The target is a bacterial S1 motif domain-containing protein.

Target sequence: MKRVEEITADIEVGKIYEGRVAKLMDFGAFVNILPGKDGLVHISQISDERVENVSDKLSEGEIVKVKVLEVDKQGRVRLSMKAANE

Starting nanobody, numbered sequentially rather than by an antibody scheme: QLQLVETGGGLVKPGGSLRLSCVVSGFISGYYKDAWVRQAPGKELEWVSDIMDMVGVKYYADSVKGRFTISTDNAKNTLYLQMSSLKPEDTAVYYCARRVATPGGERYYWGQGTQVTVSS

Here is the predicted structure of the unmutated complex.
Amino acid sequence: MKRVEEITADIEVGKIYEGRVAKLMDFGAFVNILPGKDGLVHISQISDERVENVSDKLSEGEIVKVKVLEVDKQGRVRLSMKAANE
Amino acid sequence: QLQLVETGGGLVKPGGSLRLSCVVSGFISGYYKDAWVRQAPGKELEWVSDIMDMVGVKYYADSVKGRFTISTDNAKNTLYLQMSSLKPEDTAVYYCARRVATPGGERYYWGQGTQVTVSS
Repeated sequence: MKRVEEITADIEVGKIYEGRVAKLMDFGAFVNILPGKDGLVHISQISDERVENVSDKLSEGEIVKVKVLEVDKQGRVRLSMKAANE
Repeated sequence: QLQLVETGGGLVKPGGSLRLSCVVSGFISGYYKDAWVRQAPGKELEWVSDIMDMVGVKYYADSVKGRFTISTDNAKNTLYLQMSSLKPEDTAVYYCARRVATPGGERYYWGQGTQVTVSS
């Protein structure tokens, strides 16, 4: 029986993903971009226009385009919807 | 487990300045929203300012805009509040708080507070 090693894709800074909105918060939204990998879209990164409430623009389960701005040493992922539309 | 300790409070005359520090010890993985909250004698807690870690976006209560500046030093795991043009109505116990958020939920951690007294 062969053991198959899958090469799991890592998150790439600067890449655009289609992700699913997993959780809304008052400060932004967690978006799932790969299996088991979530990032944060801060409320300031949702749109070029000012967003007063996250729930006015996003819904849980919604598919959104996001660009990876940063992955830090803790593995936290910062995402931007507005940067994905540039 | 996180512990937050505020320092830098004291007695200052109107128009003066103070810099509060909040040293965070320990580590919990997540996205941080750090805040200063104050409670004047006989009053409810009042949110003063917050900053979202990684993002760096800062917000201020209208009562302190232009006079207070929130900042962080991640190398020292420290949150600051620079207070200028202090007024008697700024007299309060000032608390720092860290909100740690993940897709699974959030937790809040509070310091014990530091007294700021603005008086002639």

Every structure and binding outcome here is computed, and none has been measured.

The first mutant carries P103Q in the binder's CDR3, where proline rests against target F30 and D38. The swap is predicted to weaken binding, so the starting design remains the reference, the best design so far. The mutant has no reliable pose from which to read new contacts, but glutamine may be too long for this spot.

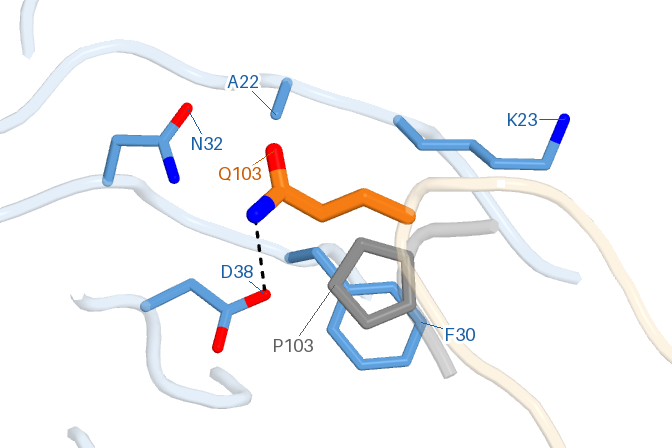
P103Q near target F30 and D38, with the old side chain in gray, the new one in orange and target residues in blue. In every panel, a dashed line is a polar contact in that particular model; the description keeps to bonds found in a majority of the models.

In CDR2, M54N replaces a methionine lying against target E70, D72, R76 and R78. Computed binding goes down, and the binder's placement becomes uncertain. Although these neighbors are charged, their side chains also offer nonpolar surface, which a short, polar asparagine probably covers less well.

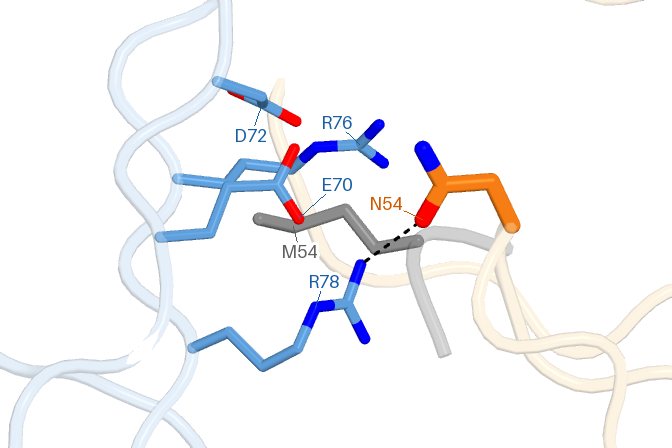
M54N among target E70, D72, R76 and R78.

Y31D changes a CDR1 tyrosine that contacts target F30, L40 and R76 and hydrogen-bonds to the backbone of V77. The modelled interface deteriorates sharply, leaving no dependable pose. Aspartate has neither the ring nor the reach of tyrosine, so it probably gives up both the packing and the hydrogen bond.

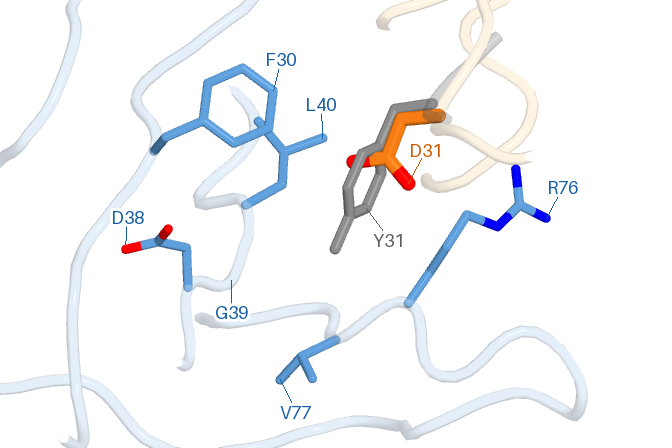
Y31D laid onto the reference pose, with target F30, L40, R76 and V77.

M54F returns to the methionine beside target E70, D72, R76 and R78. Computed binding goes up greatly, and this mutant becomes the reference. Phenylalanine keeps the contacts with D72, R76 and R78 and trades E70 for target V77, while the salt bridge between binder D53 and target R76 is lost. A flat ring can lie well against arginine side chains, which may more than repay that loss.

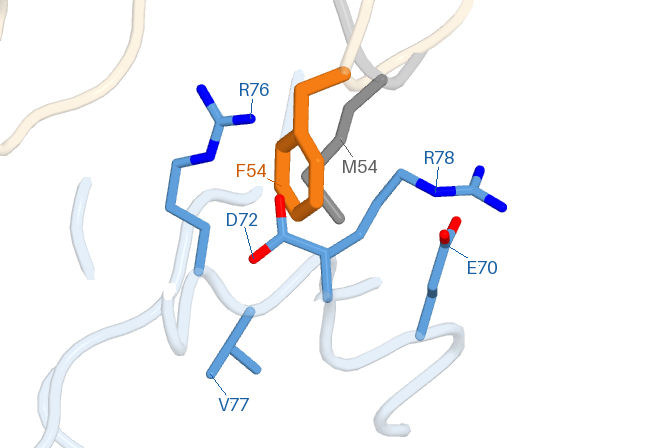
M54F with target E70, D72, R76, V77 and R78.

Y32P alters a CDR1 tyrosine that only grazes target Q74 and R76. The swap is predicted to weaken binding severely, and no clear pose emerges. Proline restricts the backbone and removes its amide hydrogen, so it may distort the loop that presents binder Y31.

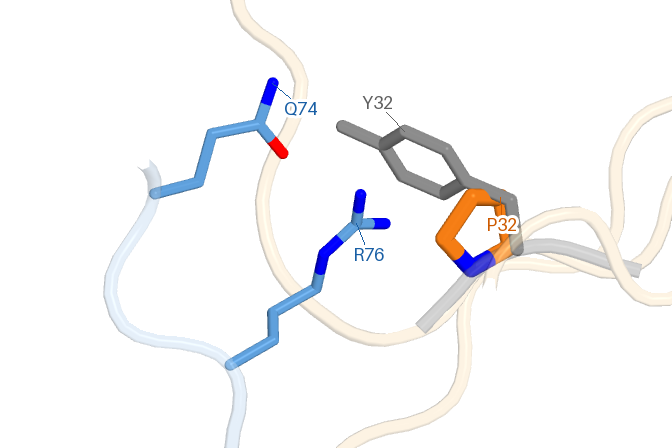
Y32P beside target Q74 and R76.

The next mutant combines Y32W, Y59H and A101L. In the reference, Y32 brushes target Q74 and R76, Y59 in CDR2 brushes target H42, and A101 in CDR3 sits against target F27 and F30. Computed binding falls steeply, and the binder cannot be placed with confidence. Leucine might crowd the two target rings, but this mutant cannot separate the three swaps.

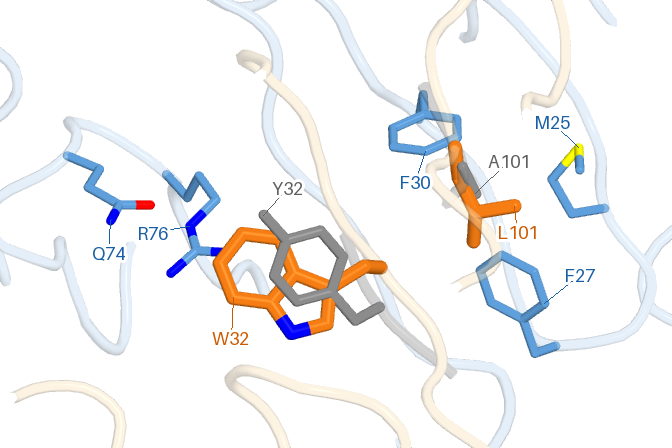
A101L and Y32W with target M25, F27, F30, Q74 and R76.

E106D shortens a CDR3 glutamate that lies against target M25. The modelled interface deteriorates. Aspartate keeps the charge but only just reaches M25, suggesting that the extra methylene provides useful contact in this version of the loop.

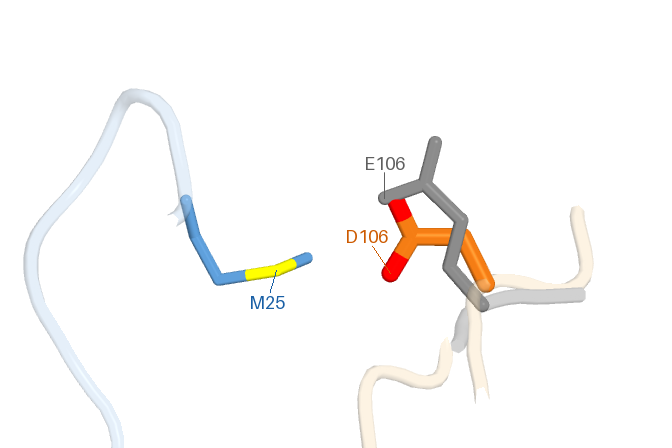
E106D next to target M25.

F27I, F54Y and P103E are made together. Binder F27, in CDR1, contacts target Q74; F54 meets target D72, R76, V77 and R78; and P103 meets target F30 and D38. Computed binding drops far below the reference, with no trustworthy pose. Repulsion between the new glutamate and D38 is plausible, though either of the other swaps could also be responsible.

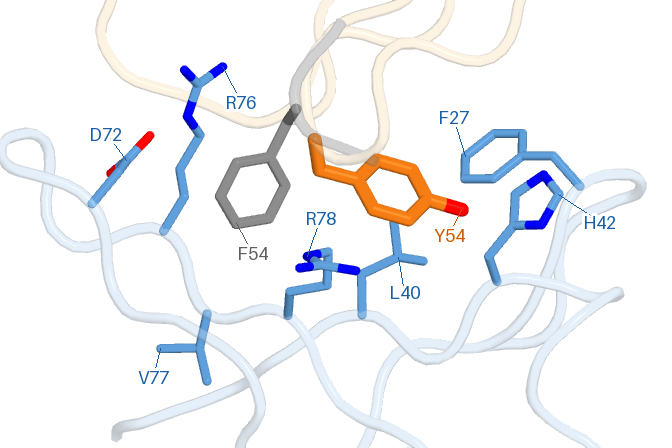
F54Y laid onto the reference pose, near target D72, R76, V77 and R78.

Another mutant joins F54Y to the CDR3 swaps R99K and T102Q. F54 occupies the patch around target R76, R99 forms a salt bridge with target D26 and leans on target F27, and T102 skims target F30. The combination is predicted to weaken binding greatly, and its contacts are unresolved. Both mutants containing F54Y fare badly, which casts suspicion on the added hydroxyl without isolating it.

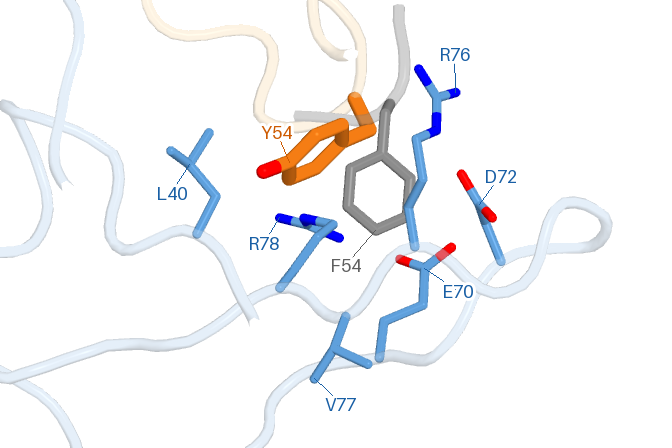
F54Y among target E70, D72, R76, V77 and R78.

Y32W now appears alone, replacing the tyrosine at the fringe of target Q74 and R76. Computed binding goes down sharply. Yet tryptophan makes fuller contact with both residues, and binder D53 regains its salt bridge to R76. The contacts do not explain the loss, a reminder that more contact need not mean a better design.

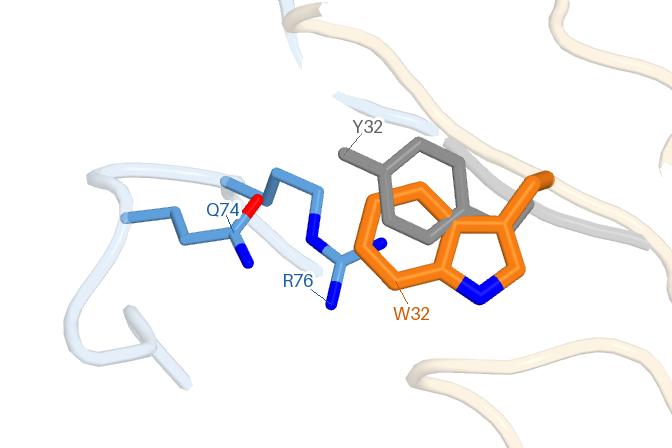
Y32W beside target Q74 and R76.

V57I adds one carbon to a CDR2 valine that rests on target H42. The modelled interface deteriorates markedly. Isoleucine still meets H42, and binder M52 gains a contact with target L40, so the contacts offer no clear cause. The position may be sensitive to side-chain shape.

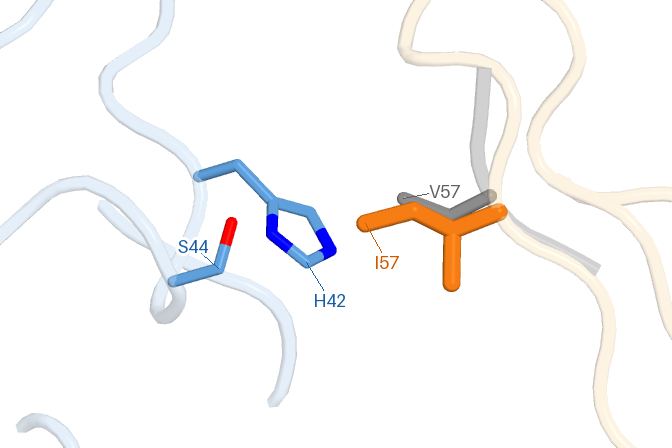
V57I with target H42 and S44.

T102N, E106D and Y108V all fall in CDR3. T102 lightly touches target F30, E106 lies against target M25, and Y108 has no lasting contact with the target. Together they are predicted to strengthen binding, and all three join F54 in the new reference. N102 still only skims F30, D106 sits against M25, and V108 has no steady partner, so the contacts reveal little. Since E106D alone was unfavorable, its companions may offset it or change how the loop sits.

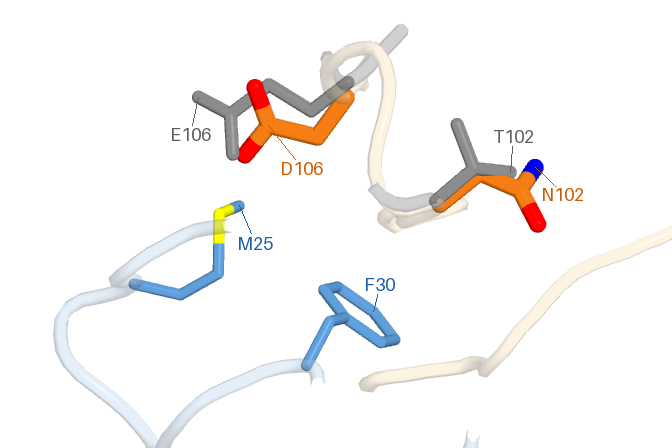
E106D and T102N near target M25 and F30.

P103A replaces the proline against target F30 and D38. Computed binding goes up, and alanine is carried into the reference. It keeps both contacts with a smaller side chain. Release from the proline ring may let the loop settle more comfortably, without the bulk that glutamine brought.

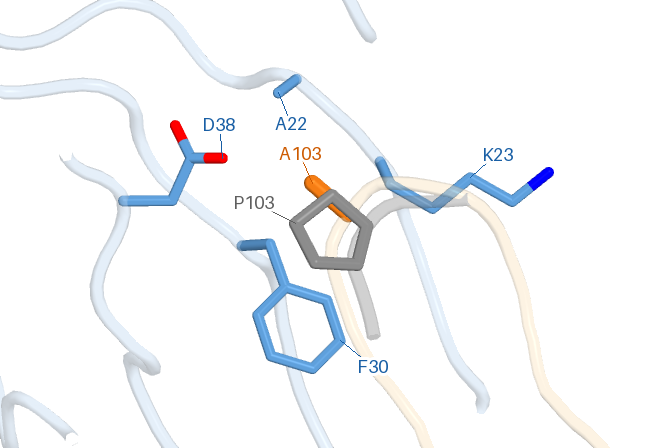
P103A with target A22, K23, F30 and D38.

F27L, M52V and A103V alter one residue in each CDR. Binder F27 touches target Q74, binder M52 touches the target's own F27, and A103 touches target F30 and D38. The modelled interface deteriorates badly, and the pose is uncertain. A branched valine may be too wide at 103, but trimming the other two side chains could matter as much.

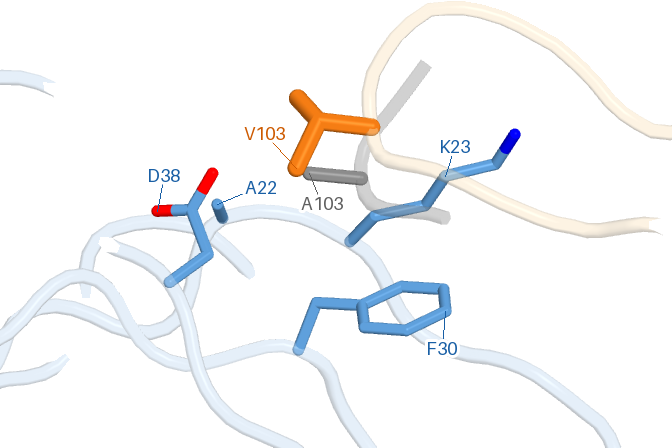
A103V near target A22, K23, F30 and D38.

V57A cuts back the valine on target H42. The swap is predicted to weaken binding substantially, and no reliable pose is found. Alanine probably leaves too little surface against the histidine. With isoleucine also unfavorable, this position seems to accept only a narrow range of sizes.

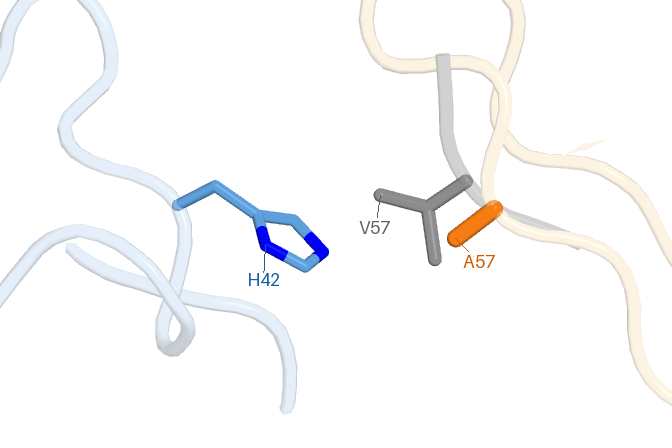
V57A beside target H42.

N102T restores the original threonine in place of an asparagine that now brushes target K23, M25 and F30. Computed binding goes down. Threonine retains light contact with M25 and F30 but loses K23. The reversal supports a contribution from N102 to the earlier triple mutant's gain, although such faint contacts leave the mechanism open.

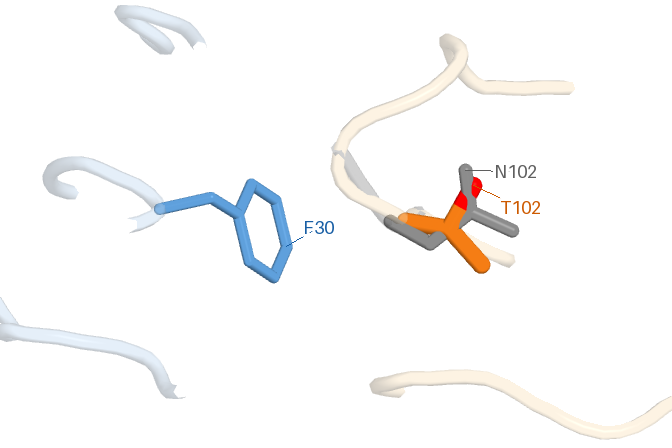
N102T next to target F30.

Y32E, V57A and A103P are combined, changing residues that respectively graze target Q74 and R76, rest on target H42, and meet target F30 and D38. Computed binding falls a long way. The binder shifts its pose: E32 and A57 hold no steady contact, and P103 keeps only F30. V57A was already costly alone and alanine outperformed proline at 103, so several losses probably add up, with the share of Y32E unknown.

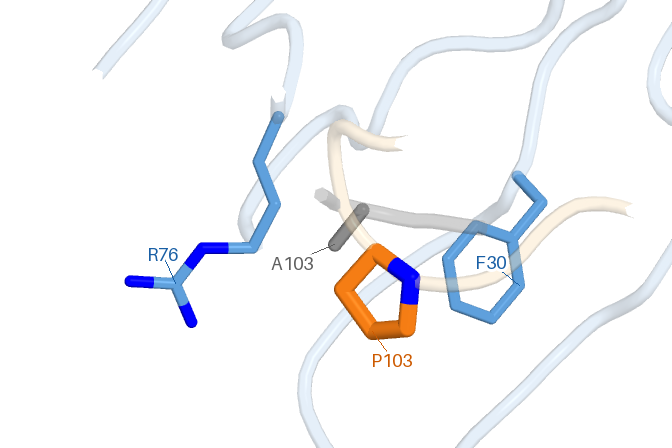
A103P with target F30 and R76, the reference binder laid onto the mutant's pose.

A103K puts lysine where alanine meets target F30 and D38. The modelled interface deteriorates greatly, with no well-defined pose. Lysine could in principle pair with D38, but, as with glutamine, the likelier reading is that a long side chain does not fit.

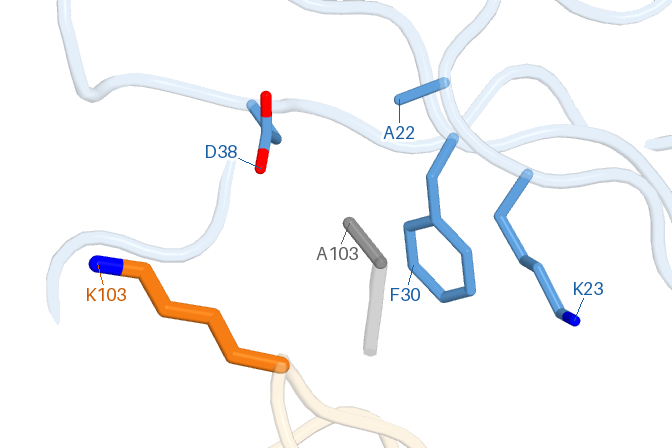
A103K laid onto the reference pose, with target A22, K23, F30 and D38.

The best design overall is the reference established by P103A, carrying M54F, T102N, P103A, E106D and Y108V. Its interface is modelled with confidence, and its predicted binding is far stronger than that of the starting nanobody.

Final sequence: QLQLVETGGGLVKPGGSLRLSCVVSGFISGYYKDAWVRQAPGKELEWVSDIMDFVGVKYYADSVKGRFTISTDNAKNTLYLQMSSLKPEDTAVYYCARRVANAGGDRVYWGQGTQVTVSS

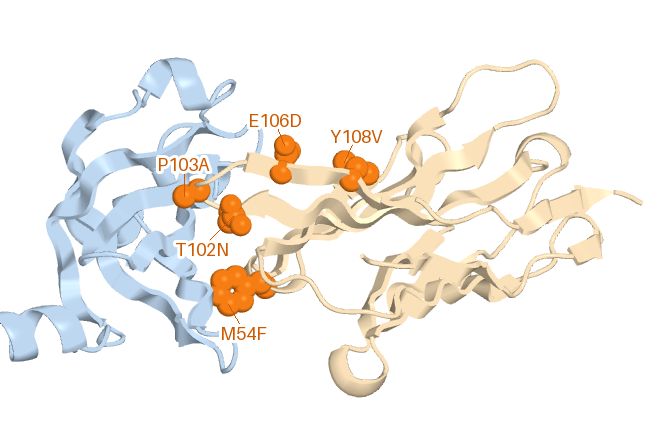
The whole final complex, with the target in pale blue, the binder in pale orange and the side chains that differ from the start as orange spheres.

Against this target, the predictions favor two aromatic anchors on the strands around target R76. Binder Y31 covers target F30, L40 and R76 and hydrogen-bonds to the V77 backbone, while binder F54 lies against target D72, R76, V77 and R78. Valine is the preferred fit at binder position 57, over target H42. In CDR3, the predictions favor a small alanine at 103, against target F30 and D38, with asparagine before it at 102.

Other contacts complete the modelled interface, though no single swap establishes their value. Binder G30 makes a backbone hydrogen bond to target R76, and binder R99 pairs with target D26. Binder M52, R99 and A101 gather around target F27, binder F27 meets target Q74, and binder V55 meets target H42 and R78. Binder D106 contacts target M25, but is supported only alongside the other CDR3 swaps.

The predictions disfavor short polar residues at binder positions 31 and 54, long side chains at 103, and either enlarging or shrinking V57. They also favor leaving binder Y32 in place, however lightly it touches the target.